# A minibinder against the IstB domain ATP-binding protein

An arginine on a helix of the bacterial IstB domain ATP-binding protein lies amid several aromatic side chains of a 77-residue minibinder. The structures and binding effects described here all come from computation, not experiment.

Target: MADKINVKLVLELRQANMSQRAIAASRHAALVNVYYEKRGLDRDMILTLGNCGFIEKNQPVVFNGFTGSGKSYLACAIGRQACMQGFRTRYIRVPDLMQLLSEASLDVHGRAKLLKKFSGYRLLILDEWLLNDMTESEQHFIFELIERRYDCTSTIFCTQYKREDWHSRLGGGIHADAIMDRIVHTAAWVYSGDINMRELQAKGAES

Starting binder: MSDYDFSFRRGLKDKKGKIFRGRAYDKNDELIAYLELKNGEITKAFVKDEDLSPEEILKLFFIDDFPPGTNLEFSME

That arginine, Arg80, shares its helix with Cys76, Cys83 and Met84, and the binder's fourth strand pairs with the neighboring target strand at Thr89 and Tyr91. Each variant is built on and compared with the baseline, the best design so far.

## The helical face and the paired strands

Phe8Tyr with Asp64Gln is predicted to be unfavorable to binding. Phe8, in the binder's first helix, packs against target Arg80 and Met84, whereas tyrosine only grazes Met84. Gln64, in a loop, reaches target Cys76, but binder Leu72 loses its packing on Tyr91. The added hydroxyl may suit this nonpolar contact poorly, though either substitution could be responsible.

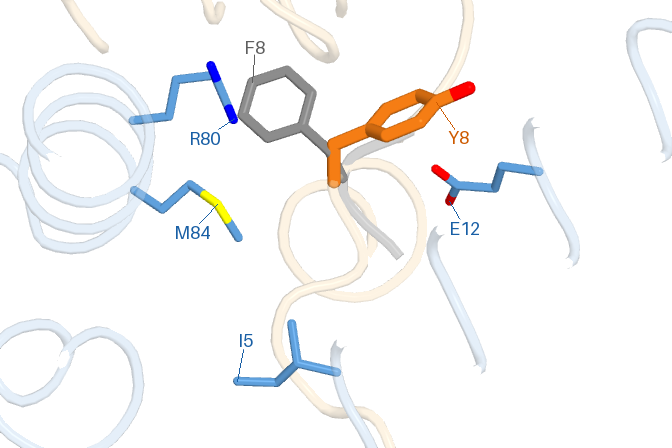
Phe8Tyr near target Arg80 and Met84, with the old side chain gray, the new one orange and target residues blue. Dashes in these pictures mark polar contacts in a single prediction; the text follows the consensus of the predictions, so the two can differ.

Following Asp3Glu, Asp29Glu and Phe74Trp, the binder is expected to bind more tightly, and this variant becomes the baseline. On the fourth strand, tryptophan keeps phenylalanine's contacts with target Cys76, Arg80 and Cys83 and adds packing on Gly79, Thr89 and Tyr91. The larger ring plausibly fills the space between helix and strand. Glu29 preserves the loop's salt bridges to target Arg90 and Lys117, and Glu3 makes no steady contact. The credit cannot be apportioned.

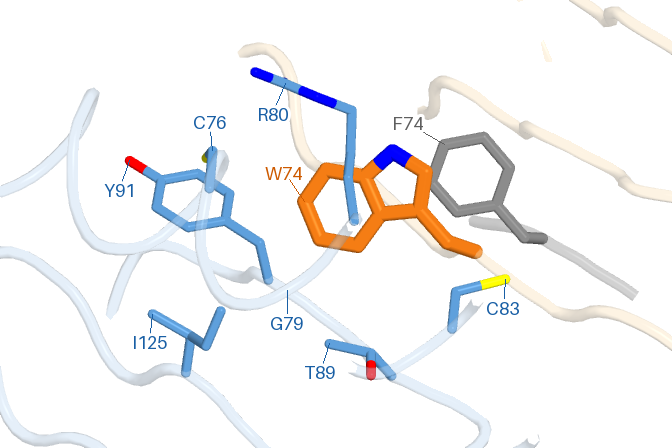
Phe74Trp among target Cys76, Gly79, Arg80, Cys83, Thr89 and Tyr91.

## The periphery and the ends of the fourth strand

After Lys44Met and Glu55Tyr, the target is predicted to be bound less well. Neither position, in the third strand and second helix respectively, touches the target steadily before or after. The binder shifts and its Lys15 leaves target Met84, but the contacts offer no direct explanation.

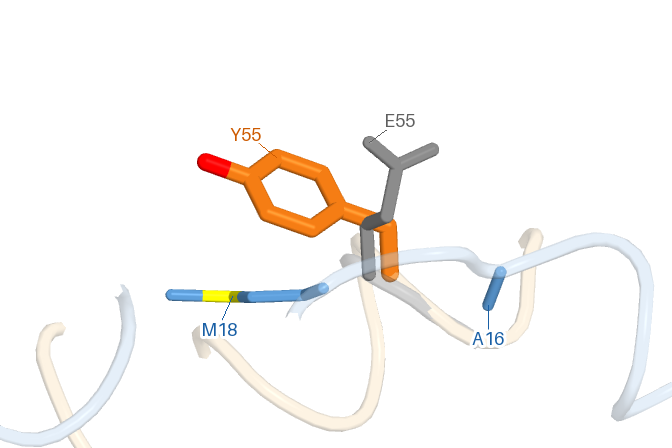
Glu55Tyr with target Ala16 and Met18, the old binder laid onto the new pose.

With Glu3Met and Asn71Asp in place, modelled binding is far worse. Asn71, on the fourth strand, hydrogen-bonds to target Asp96. Aspartate keeps the bond to the Arg93 backbone but sets a negative charge beside Asp96, making repulsion a likely contributor. Met3 merely brushes target residues 18 to 20.

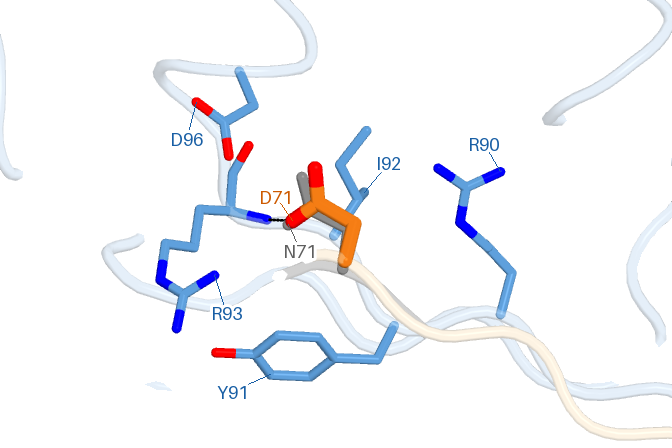
Asn71Asp beside target Ile92, Arg93 and Asp96.

Met1Leu with Met76Thr reduces predicted engagement. Binder Met76 rests on target Met84, while the shorter threonine packs on Cys83 and hydrogen-bonds to its backbone. Leu1 gains contacts with target Tyr35 and Tyr73. These additions may fail to repay the loss of Met84.

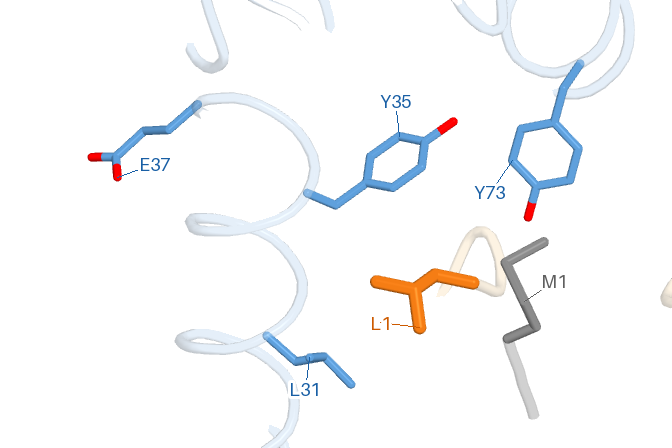
Met1Leu near target Tyr35 and Tyr73.

Ala45Leu and Phe61Gln render the binder far less sticky in the model, which no longer places it reliably on the target. In the baseline, third-strand Ala45 makes no steady contact and second-helix Phe61 only skims target Arg80. Disturbed packing within the binder is conceivable, but unproven.

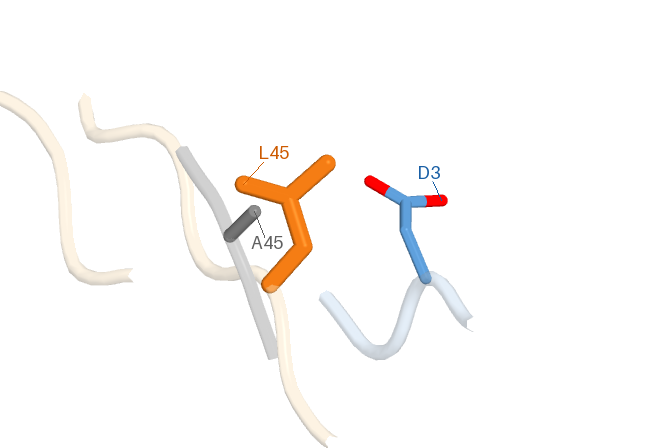
Ala45Leu with target Asp3, the variant laid onto the earlier design's pose.

Glu29Asp with Met76Leu appears strongly unfavorable to computed binding. Asp29 retains the salt bridges to target Arg90 and Lys117, and Leu76 packs on target Cys83 as well as Met84. The binder shifts, but these contacts do not account for the decline.

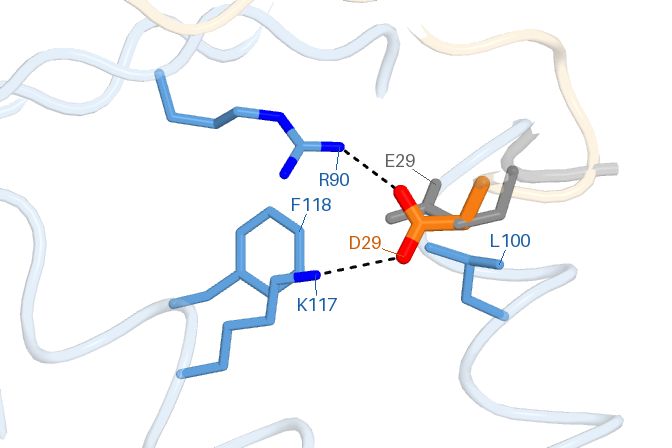
Glu29Asp among target Arg90, Leu100, Lys117 and Phe118.

Following Ser2Glu, Asp64Asn and Met76Gln, the binder is expected to bind far less tightly. Polar Gln76 trades packing on target Met84 for glancing contacts, and binder Trp74 loses touch with Gly79. Asn64 settles against target Tyr73, while Glu2 stays clear. Weaker nonpolar packing may contribute, although the neutralized charge at position 64 is also suspect.

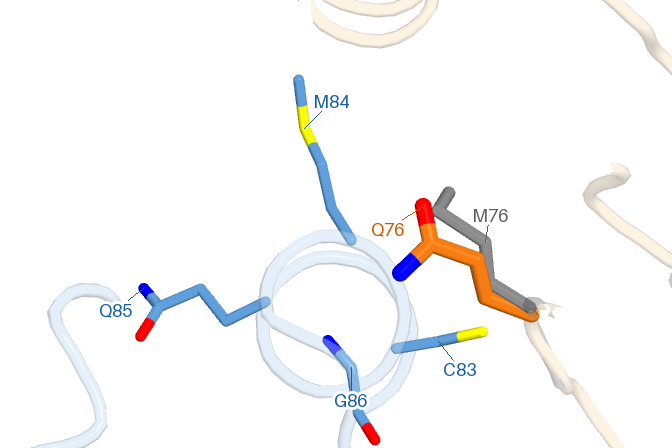
Met76Gln beside target Cys83, Met84, Gln85 and Gly86, the old binder laid onto the new pose.

## The second helix and the contact loops

After Ile63Lys, the target is predicted to be bound about as well as before, and the baseline stands. Both side chains only graze target Tyr73 from the second helix, which probably explains why a charge is tolerated.

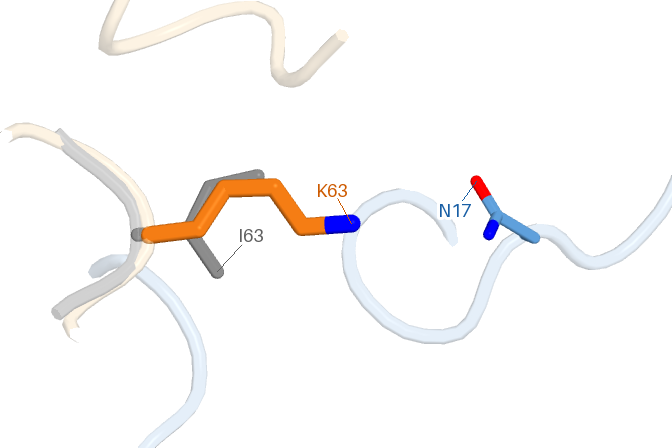
Ile63Lys with target Asn17, the old binder laid onto the new pose.

With Phe62Val in place, modelled binding is better, and the substitution is carried forward. Phe62 lightly touches target Tyr73 and Arg80. With valine the binder shifts, position 62 hydrogen-bonds to Arg80 through its backbone, and binder Asp64 packs on Tyr73. The smaller side chain may let this segment seat more snugly.

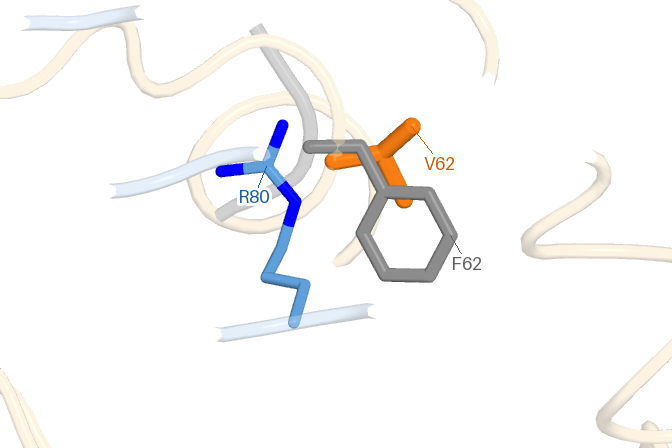
Phe62Val beside target Arg80, the old binder laid onto the new pose.

Asn28Lys leaves predicted engagement comparable and is not retained. This loop position gives up a hydrogen bond to target Gln99 and just brushes Leu100. Binder Lys27 approaches both Asp96 and the like-charged Arg93 of the target, and Val62 loses its bond to Arg80. Either the changes offset one another or neither hydrogen bond is essential.

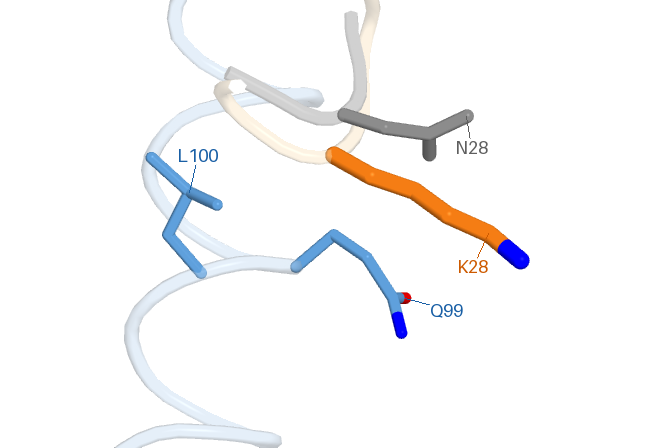
Asn28Lys near target Gln99 and Leu100.

Asp64Asn alone renders the binder far less sticky in the model. In this baseline, Asp64 forms a salt bridge with target Lys71 and packs on Tyr73. Asparagine loses both and lies against target Cys76. Because the two side chains are similar in size, charge is probably what matters.

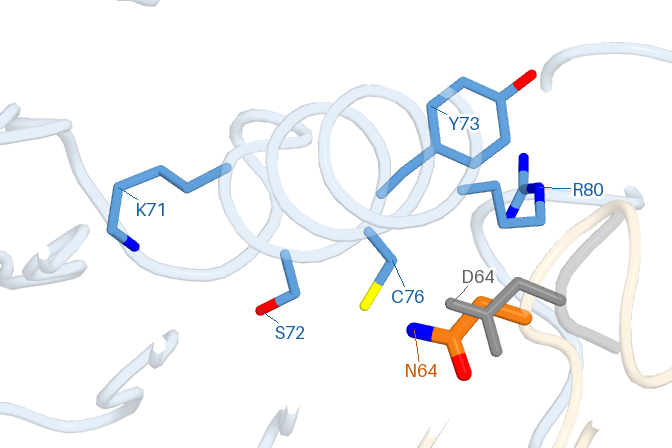
Asp64Asn among target Lys71, Tyr73, Cys76 and Arg80.

## The first helix and the flanking loops

Tyr4Phe with Phe6Leu is predicted to be favorable, and the pair enters the baseline. Tyr4 has no steady contact, but Phe4 packs on target Ile46, Leu47, Gly50, Ala77 and Gln81, and its backbone hydrogen-bonds to Gln81. Position 6, previously against Leu47 and Gln81, withdraws. The first helix seems to exchange one ring for another that fits this largely nonpolar patch more fully, though neither substitution is tested alone.

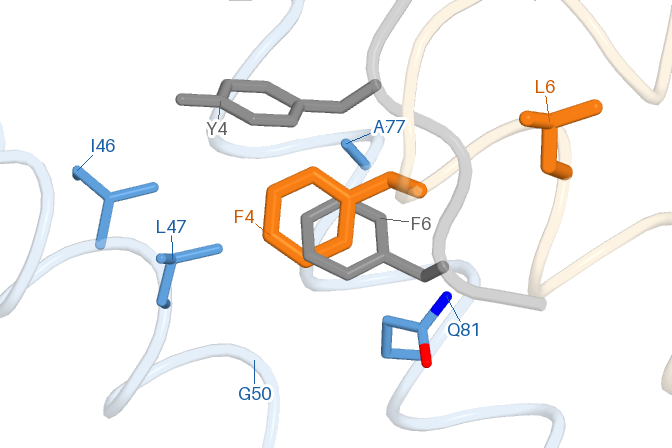
Tyr4Phe and Phe6Leu near target Ile46, Leu47, Gly50, Ala77 and Gln81, the old binder laid onto the new pose.

Following Glu29Ala, the binder is expected to bind far less tightly. Alanine cannot form the salt bridges to target Arg90 and Lys117 and scarcely reaches Leu100. Binder Asn28 and Lys15 also lose their contacts, suggesting that the glutamate helps hold the whole binder in position.

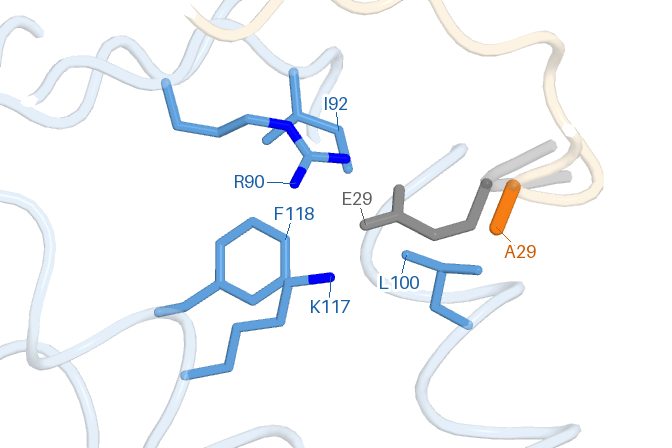
Glu29Ala among target Arg90, Leu100 and Lys117.

After Phe8Ile and Lys59Ser, the target is predicted to be bound far less well. Isoleucine loses target Arg80 and only skims Met84, where binder Phe20 arrives and Lys15 departs. Position 59, in the second helix, has no steady contact either way. Taken with Phe8Tyr, this suggests a preference for a plain phenyl ring, although both come with another substitution.

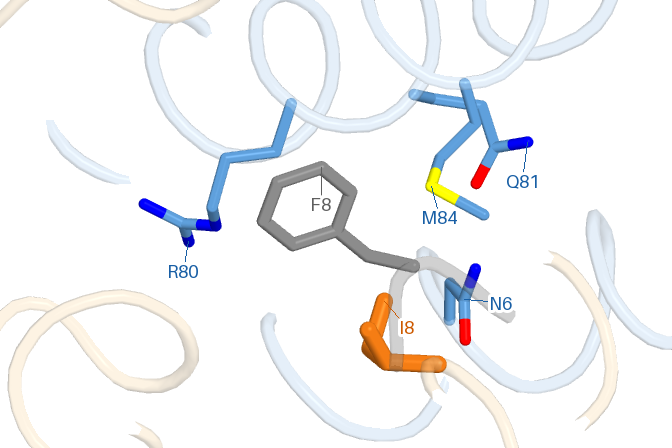
Phe8Ile beside target Arg80, Gln81 and Met84.

With Glu29Asp and Pro67Ser in place, modelled binding is far worse. Asp29 keeps its salt bridges, and loop position 67 remains away from the target. Yet the binder shifts, breaking the packing of its Phe8, Lys15 and Asp64 on target Arg80, Met84 and Lys71, respectively. The shorter acid may pull the binder askew, or losing proline may loosen the loop.

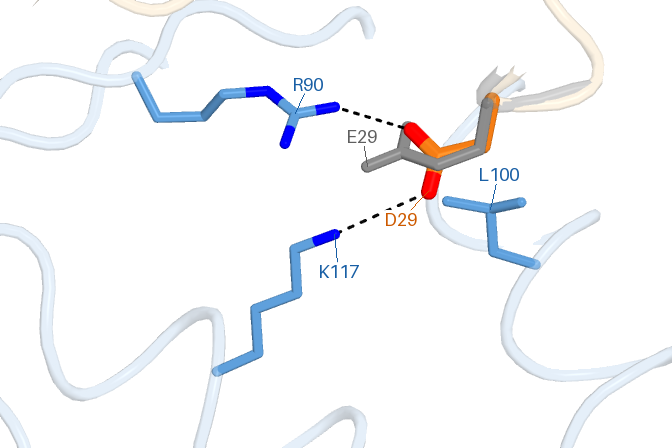
Glu29Asp near target Arg90, Leu100 and Lys117, the old binder laid onto the new pose.

## The assembled interface

The best design carries Asp3Glu, Tyr4Phe, Phe6Leu, Asp29Glu, Phe62Val and Phe74Trp. It is predicted to bind far better than the starting binder, through a confidently modelled interface.

Final binder: MSEFDLSFRRGLKDKKGKIFRGRAYDKNEELIAYLELKNGEITKAFVKDEDLSPEEILKLFVIDDFPPGTNLEWSME

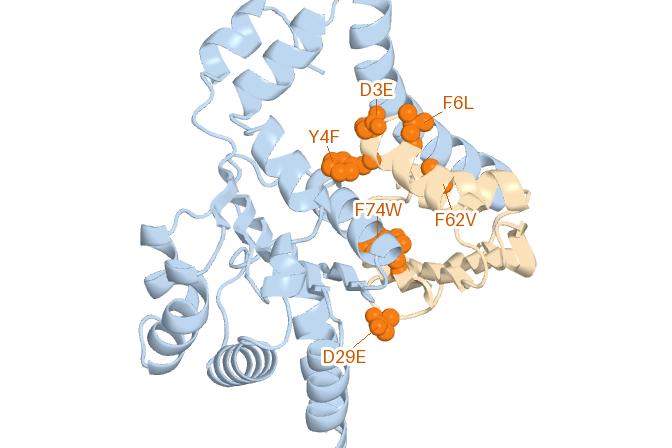
The final complex, with the target pale blue, the binder pale orange and side chains that differ from the start as orange spheres.

The predictions favor nonpolar side chains along the target's helical face: Phe4 at the Leu47 patch, Phe8 over Arg80 and Met84, Trp74 between helix and strand, and Met76 against Met84. Support for each comes from combined substitutions. Beside Arg80, valine is preferred to phenylalanine at binder position 62.

The clearest preferences are for acids, with Glu29 facing target Arg90 and Lys117, and Asp64 facing Lys71 and Arg80. Glutamate appears safer than aspartate at position 29, though the two are never compared in isolation. The fourth strand keeps its backbone pairing throughout the best designs, with neutral Asn71 opposite target Asp96. Binder positions 28 and 63 tolerate lysine. The predictions argue against neutralizing position 29 or 64 and, more tentatively, against placing an acid beside Asp96 or replacing Phe8 or Met76.